Researcher: The target is the bacterial protein ElaA: MKWKDLHHSELSTSDLYQLLALRNQVFIVEQQCVYQDIDGADLLGNNRHLLGFIDGELAAYSRLLVPEDQQQPLSIGRVIVAPFARGRQLGHQLLKQTLLVCSLHYPERSLYLSAQSHLQGFYAAQGFVVCTEPYSEDGIEHIGMELQVAKQ

The starting minibinder is: NKKYSDKELQEMLRKLAKQLFEQTISKEEAEEEFKRLEELVKGSERLMRLFFRLLNIFRAMVKNGFSFKN

A model of the two together, with the target as the first chain:
């Protein structure tokens, strides 16, 4: 795996095309969920894109939203393992790499993510705490989790 | 009795996080660096929180068989 941690302004046209193609393939085509995936946030502010490559092919992706309001947590989203790369536990690796990116750039910011409920234990071991009621997303139970930069 | 400033210690923690991300540190080297940094950051609650955040990520990487430097 080769990982790229990119500020949106560092995206090449090729990287941008590949990540949007992967999001379209997985979220729209595969999951058959009609929604506006290109939501206007991909090229704004200090938002970041984490791309993982296997032999030059985009295999894993996540997006880090960095709100200007520093009281708001960073939001981890658009988490994808490409279909050809599934079954290799890359989901856990992608999440750990994403957490390292957050620690590298924003060590004192809280983090938020919407977790599949079966992954709660992994995030709890990283210090995340449940902050929402369970809800269904794409037929899979999810729960909001937050890693606070709390005192203590 | 402090050898390093908080800024220097934070940079050491950031360097370790970068080495983990880039896979340019061995598991054994990372273990030694975490052990060394733990003693150095004890005087700062802020640095201890960053230290344990990184340590928890590292432990999860080890448990799940993530690649380190060969």
């Amino acid at each position: 795996m080769k990982w790229k941690d990119l500020h949106h302004s560092e995206l090449s046209t090729s990287d941008l095309y590949q990540l949007l193609a992967l999001r379209n393939q997985v979220f729209i085509v595969e999951q058959q969920c009609v929604y506006q995936d290109i939501d206007g946030a991909d090229l704004l502010g200090n938002n970041r894109h984490l791309l993982g490559f296997i032999d030059g092919e985009l295999a894993a992706y996540s997006r880090l939203l960095v709100p200007e309001d520093q009281q708001q947590p960073l939001s981890i989203g658009r988490v994808i393992v490409a279909p050809f790369a599934r079954g290799r536990q890359l989901g856990h690796q992608l999440l750990k790499q994403t957490l390292l990116v957050c620690s590298l750039h924003y060590p004192e910011r809280s983090l938020y993510l919407s977790a599949q409920s079966h992954l709660q234990g992994f995030y709890a071991a990283q210090g995340f705490v449940v902050c929402t009621e369970p809800y269904s997303e794409d037929g899979i139970e999810h729960i909001g989790m937050e890693l606070q930069v709390a005192k203590q | 009795n402090k050898k390093y400033s908080d800024k220097e210690l934070q940079e050491m923690l950031r360097k370790l996080a970068k080495q983990l991300f880039e896979q340019t540190i061995s598991k054994e080297e990372a273990e030694e660096e975490f052990k060394r940094l733990e003693e150095l950051v004890k005087g700062s609650e802020r640095l201890m929180r960053l230290f344990f955040r990184l340590l928890n990520i590292f432990r999860a990487m080890v448990k799940n068989g993530f690649s380190f430097k060969n």

Modeller: All structures and effects here come from computational prediction, and none has experimental confirmation.

Researcher: The first design changes binder arginine 49 to glutamine and arginine 53 to leucine. Arg49 hydrogen-bonds to the backbone of target Ala150; Arg53 does so at Pro107 and rests against Leu147. Does this damage the interface?

Modeller: Yes, predicted binding suffers greatly, and no reliable complex forms. Shorter, neutral side chains probably cannot replace those backbone bonds, though either substitution could be responsible. The starting design remains the parent.

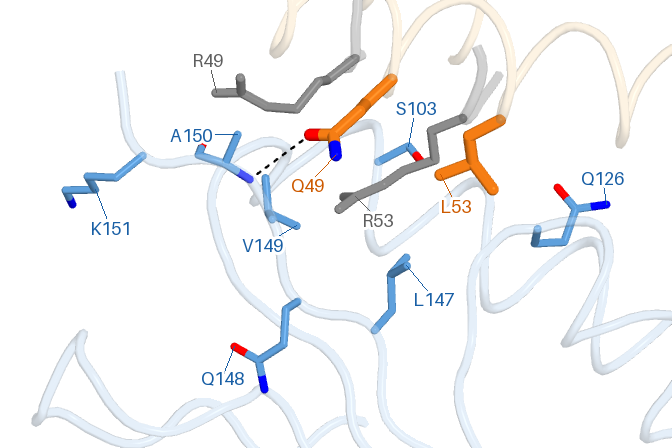
Binder arginine 53 to leucine and arginine 49 to glutamine near target Leu147, Val149 and Ala150, with old side chains gray, new ones orange and target residues blue. Here and below, any dashes link polar atoms that lie close in one sampled model; only those that persist from model to model count as bonds in the text.

Researcher: Were the binder to carry phenylalanine 52 to tyrosine and serine 67 to lysine, how would it fare? Neither original residue holds a steady target contact.

Modeller: Likely better, and this becomes the parent. The new residues make no steady contact either, although binder Met61 now meets target Leu100. The contacts don't show which substitution helps.

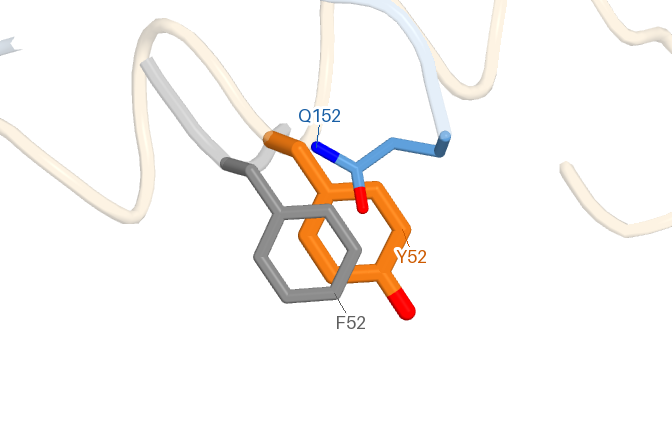
Binder phenylalanine 52 to tyrosine, with target Gln152.

Researcher: What do alanine 17 to isoleucine, leucine 50 to lysine and phenylalanine 66 to tryptophan do to affinity? Binder Ala17 touches target Leu104, binder Leu50 lies against Pro107 and Glu108, and Phe66 covers His92, Gln93 and Lys96.

Modeller: They lower predicted affinity, so the parent stays. Ile17 adds target Leu100 and Ser103, Lys50 forms a salt bridge with Glu108, and Trp66 trades His92 for Gln97. The added contacts evidently don't pay off, but the cost can't be assigned to one substitution.

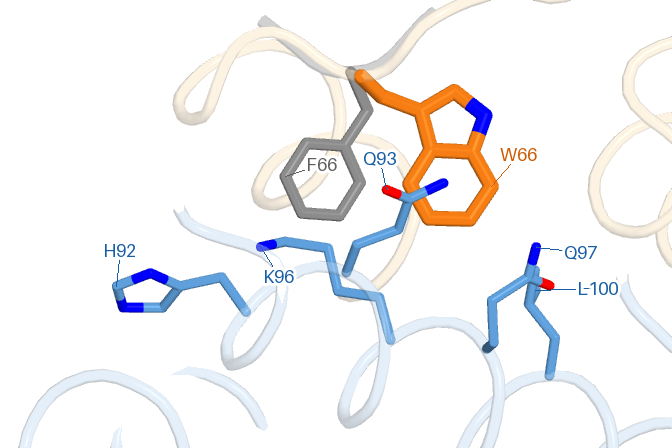
Binder phenylalanine 66 to tryptophan, with target His92, Gln93, Lys96 and Gln97.

Researcher: What is the expected outcome of binder leucine 50 to arginine alone, at that contact with target Pro107 and Glu108?

Modeller: Probably diminished binding, so it is dropped. Arg50 keeps both neighbours and, like lysine, pairs with Glu108. I infer that nonpolar packing beside the proline is worth more than a salt bridge, which must repay the cost of stripping water from its charges.

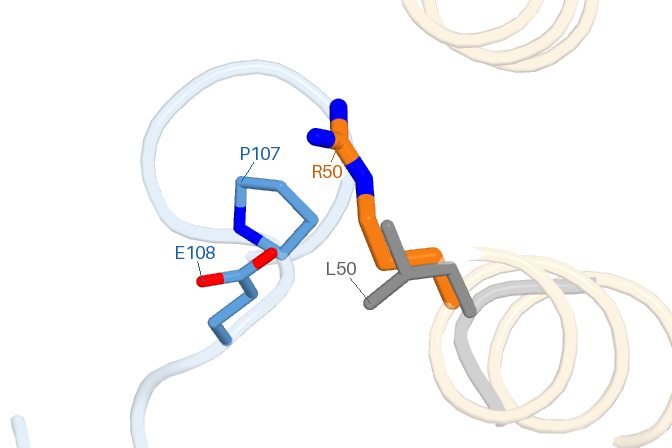
Binder leucine 50 to arginine, with target Pro107 and Glu108.

Researcher: I only have budget for improvements. Does a design with arginine 46 to glutamine, arginine 49 to glutamate and arginine 53 to glutamate qualify? In the parent, Arg46 salt-bridges target Glu108, Arg49 touches Ala150, and Arg53 contacts Leu111 and bonds to the Pro107 and Arg109 backbone.

Modeller: It doesn't; predicted binding falls steeply, with no dependable placement on the target. Glutamate cannot donate hydrogen bonds to backbone carbonyls, and making this face acidic may repel Glu108. The arginines stay.

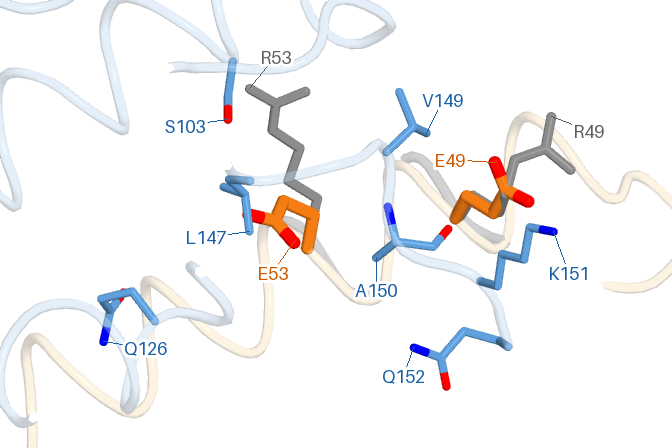
Binder arginine 53 to glutamate and arginine 49 to glutamate, laid onto the parent's pose near target Leu147, Val149 and Ala150.

Researcher: Where does glutamine 10 to tyrosine with phenylalanine 21 to asparagine stand? Gln10 grazes target Pro107 and Glu108. Phe21 nestles among target Trp3, Asp5, Leu50, Gln97, Leu100 and Val101, with a backbone hydrogen bond to Gln97.

Modeller: Far behind the parent in the predictions, and it is set aside. The binder finds no settled position. A small polar amide probably fills that largely hydrophobic pocket poorly, though Tyr10 may contribute.

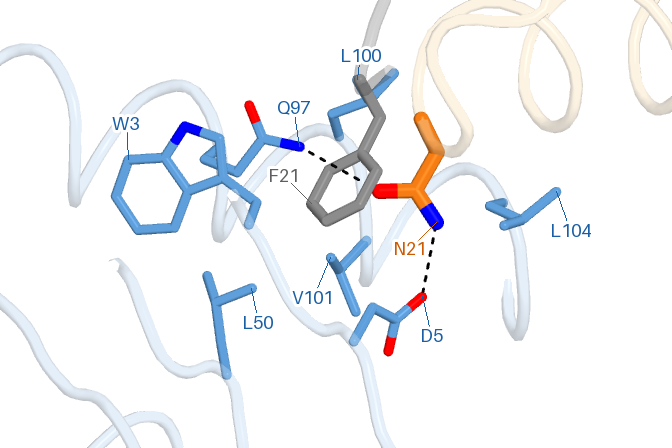
Binder phenylalanine 21 to asparagine, with target Trp3, Leu50, Leu100 and Val101.

Researcher: Does arginine 14 to tyrosine with phenylalanine 21 to tyrosine harm the interface? Arg14 leans on target Leu104, and Phe21 occupies that same pocket.

Modeller: Yes, binding likely suffers badly, so neither is kept. The modelled complex is again uncertain. The pocket may lack room or a partner for a hydroxyl, but I can't separate that from replacing Arg14.

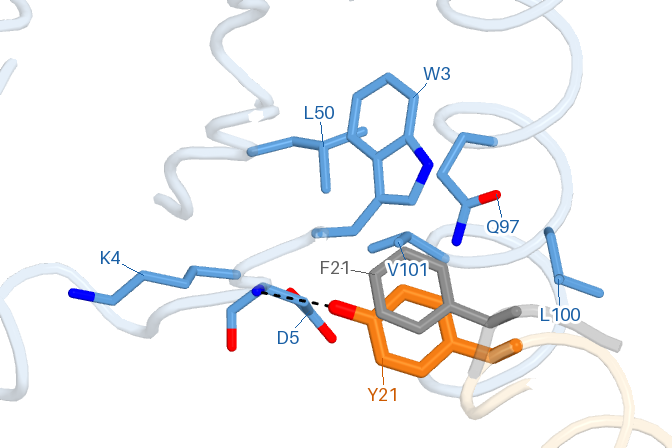
Binder phenylalanine 21 to tyrosine, with target Trp3, Asp5, Leu50 and Val101.

Researcher: How would the binder fare with only phenylalanine 66 to asparagine? That loop residue lies against target His92, Gln93 and Lys96.

Modeller: Likely much worse, so Phe66 stays. Asn66 only skims Gln93 and Lys96. Elsewhere, binder Arg14 loses target Leu104 and binder Leu50 loses Glu108, suggesting that the ring helps seat the whole binder.

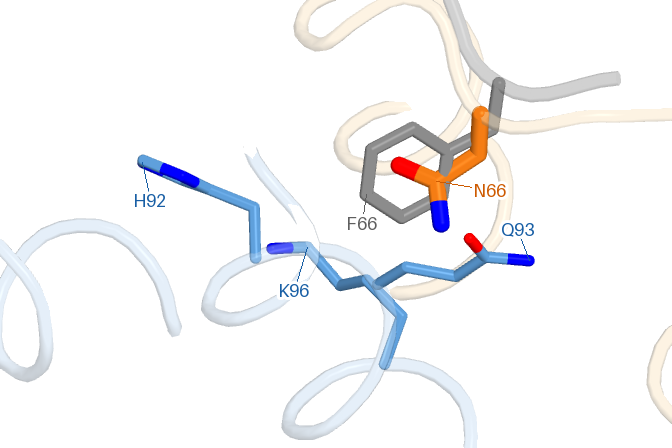
Binder phenylalanine 66 to asparagine, with target His92, Gln93 and Lys96.

Researcher: What does tyrosine 52 to histidine do to affinity? Binder Tyr52 has no lasting contact with the target.

Modeller: It lowers predicted affinity, and Tyr52 is retained. His52 has no lasting contact either, so the interface offers no explanation. The larger ring might support the binder's own fold.

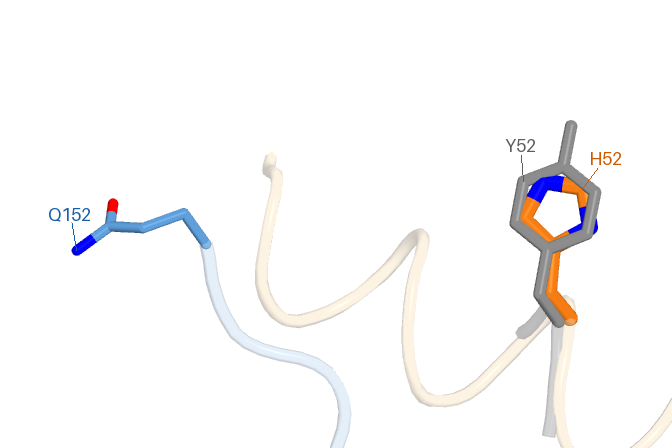
Binder tyrosine 52 to histidine, with target Gln152.

Researcher: What should I expect from phenylalanine 21 to leucine with alanine 60 to methionine? Phe21 fills the pocket by target Trp3, and Ala60 touches Lys96.

Modeller: Probably weaker binding, leaving the parent unchanged. Leu21 keeps target Gln97, Leu100 and Val101 but loses Trp3, Asp5, Leu50 and the backbone bond. Met60 adds Gln126, while packing on Glu108 and binder Met61's contact with Leu100 disappear. Leucine may underfill the pocket, or methionine may shift the binder.

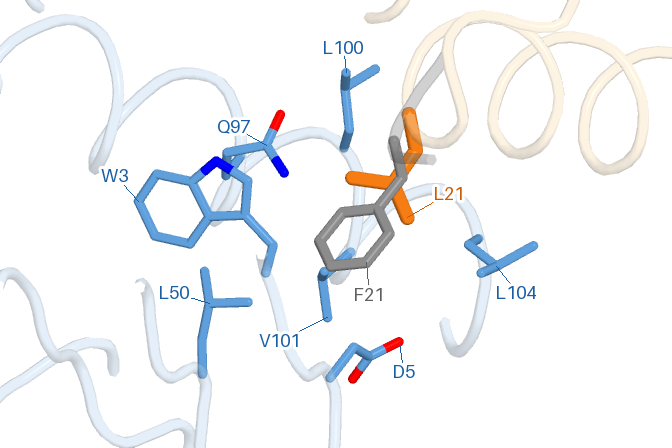
Binder phenylalanine 21 to leucine, with target Trp3, Leu50, Leu100 and Val101.

Researcher: Does lysine 18 to proline, with arginine 46 to methionine and asparagine 56 to glutamine, qualify as an improvement? Lys18 brushes target Leu104, Arg46 pairs with Glu108, and Asn56 has no steady partner on the target.

Modeller: It doesn't; predicted binding drops sharply, and no convincing complex emerges. Proline could disrupt the binder's first helix, and methionine cannot form the salt bridge. Either might be enough, and Gln56 isn't cleared.

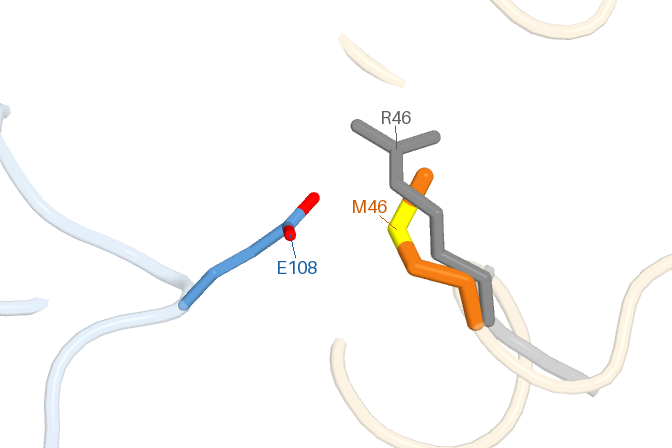
Binder arginine 46 to methionine, laid onto the parent's pose beside target Glu108.

Researcher: Where does methionine 48 to leucine with asparagine 56 to serine stand? Neither parent residue consistently touches the target.

Modeller: Far behind in predicted binding, so it is discarded. The replacements make no steady contact, and binder Leu50 slips off target Glu108. That hardly explains so large a loss; the binder's third helix may be affected internally.

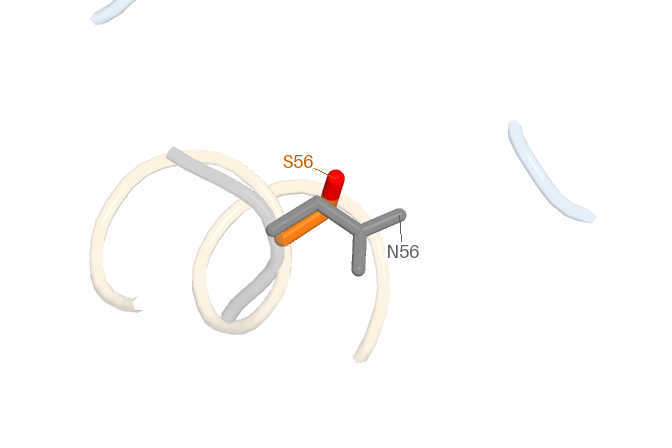
Binder asparagine 56 to serine, with no target residue close enough to draw.

Researcher: Does asparagine 64 to aspartate damage the interface? Binder Asn64 makes only glancing contact with target His92 and Lys96.

Modeller: No, it likely benefits binding greatly, and this becomes the parent. Asp64 forms a salt bridge with Lys96. Binder Arg53 also gains target Val149, while Phe66 gives up His92 and Lys96. Aspartate is nearly the same shape as asparagine, so the gain probably comes from placing a negative charge beside the lysine.

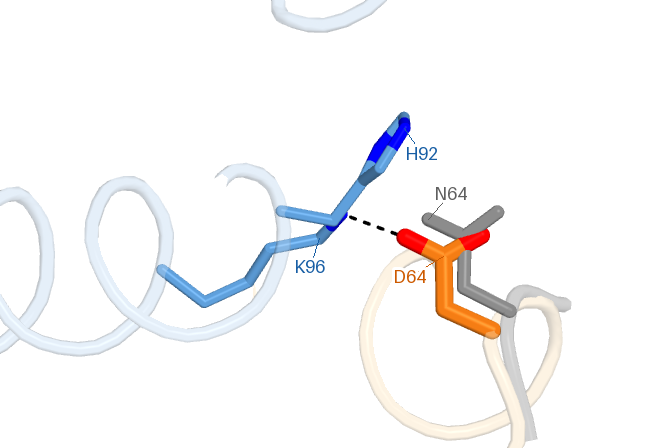
Binder asparagine 64 to aspartate, with target His92 and Lys96.

Researcher: How would the binder fare with lysine 35 to alanine, phenylalanine 58 to tyrosine and alanine 60 to glycine? Lys35 and Phe58 have no regular target contact, and Ala60 now just grazes target Lys96 and Gln126.

Modeller: Likely better, so all three pass into the parent. Ala35 and Tyr58 still make no steady contact, Gly60 skims Lys96, and binder Asp64 now also rests against His92. Glycine may let the helix settle closer, but no substitution can be credited alone.

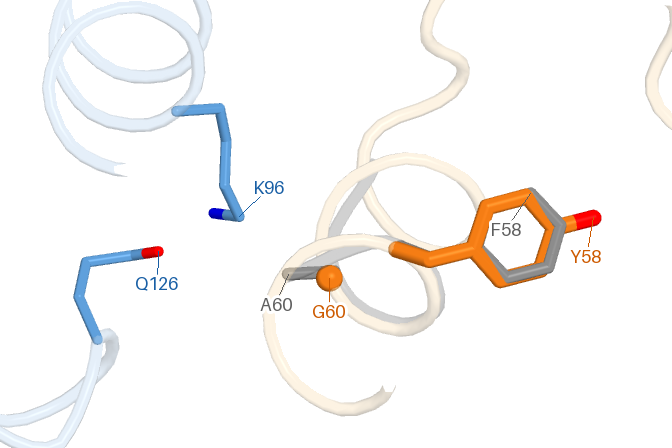
Binder alanine 60 to glycine and phenylalanine 58 to tyrosine, with target Lys96 and Gln126.

Researcher: What do leucine 20 to asparagine and phenylalanine 21 to leucine do to affinity? Leu20 sits against target Leu100, beside Phe21 in its pocket.

Modeller: They lower predicted affinity greatly and are not kept. Asn20 scarcely reaches Leu100, and Leu21 loses target Trp3, Leu50 and the bond to Gln97. Farther away, binder Arg53 loses its bond to Arg109, and packing on Val149 and Glu108 thins. Weakening the hydrophobic anchor plausibly loosens the rest.

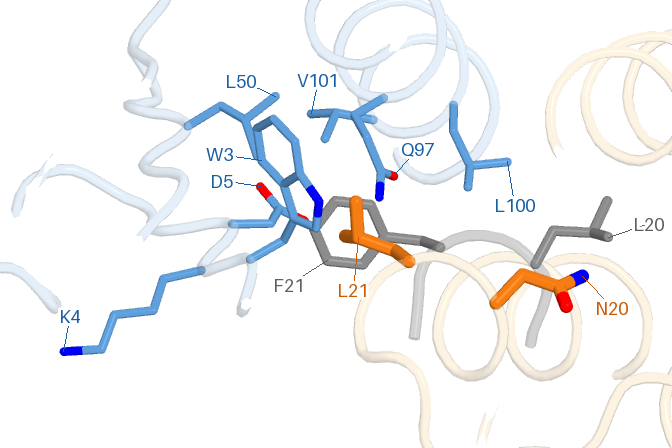
Binder phenylalanine 21 to leucine and leucine 20 to asparagine, with target Trp3, Leu50, Gln97 and Leu100.

Researcher: What is the expected outcome of alanine 17 to leucine with leucine 20 to histidine? Ala17 lightly touches target Leu100 and Leu104, and Leu20 contacts Leu100.

Modeller: Probably greatly diminished binding, with no trustworthy arrangement of the complex. Leu17 may crowd the target helix, as isoleucine might have earlier, and histidine is a more polar partner for Leu100. Their effects can't be separated, and the parent stays.

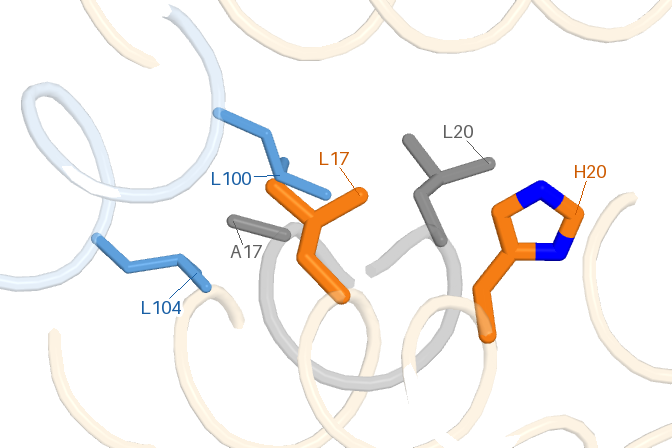
Binder alanine 17 to leucine and leucine 20 to histidine, with target Leu100 and Leu104.

Researcher: Which design is best overall?

Modeller: The current parent, carrying Ala35, Tyr52, Tyr58, Gly60, Asp64 and Lys67. It is predicted to bind far better than the start, with a well-defined interface. Its sequence is: NKKYSDKELQEMLRKLAKQLFEQTISKEEAEEEFARLEELVKGSERLMRLFYRLLNIYRGMVKDGFKFKN

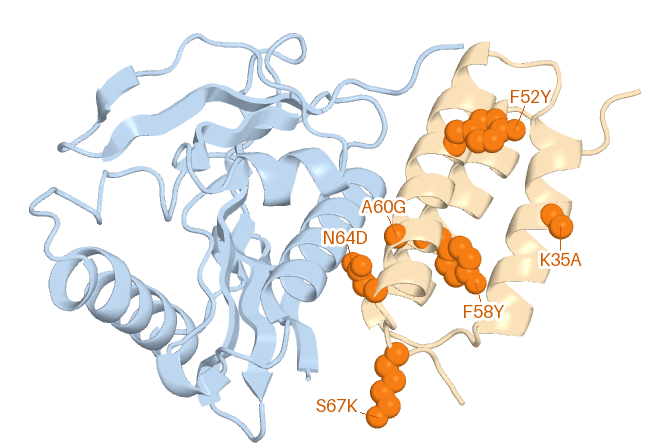
The final complex, target pale blue and binder pale orange, with side chains that differ from the start as orange spheres.

Researcher: What does this target want from a binder?

Modeller: The predictions favor hydrophobic cover along the target helix bearing Leu99, Leu100 and Leu104. Binder Phe21 fills the neighbouring pocket by Trp3, supported by Leu20, Ile57 and Met61, while Arg14 lies on Leu104 and the ring of Phe66 on Gln93.

Around that core, they favor an acidic residue at binder position 64 for target Lys96, the clearest gain from a single substitution. They also favor nonpolar binder Leu50 against Pro107, with arginines at binder positions 46, 49 and 53 for Glu108, Val149 and the nearby loop backbone, though the arginines were only replaced alongside other substitutions.

The predictions argue against a positive charge at binder position 50, asparagine at 66 and histidine at 52. With less certainty, since the substitutions came in groups, they disfavor replacing Phe21, polar residues at 20, bulk at 17 or 60, and proline in the first helix. Even positions without steady contacts, such as 48 and 56, should not be assumed free to change.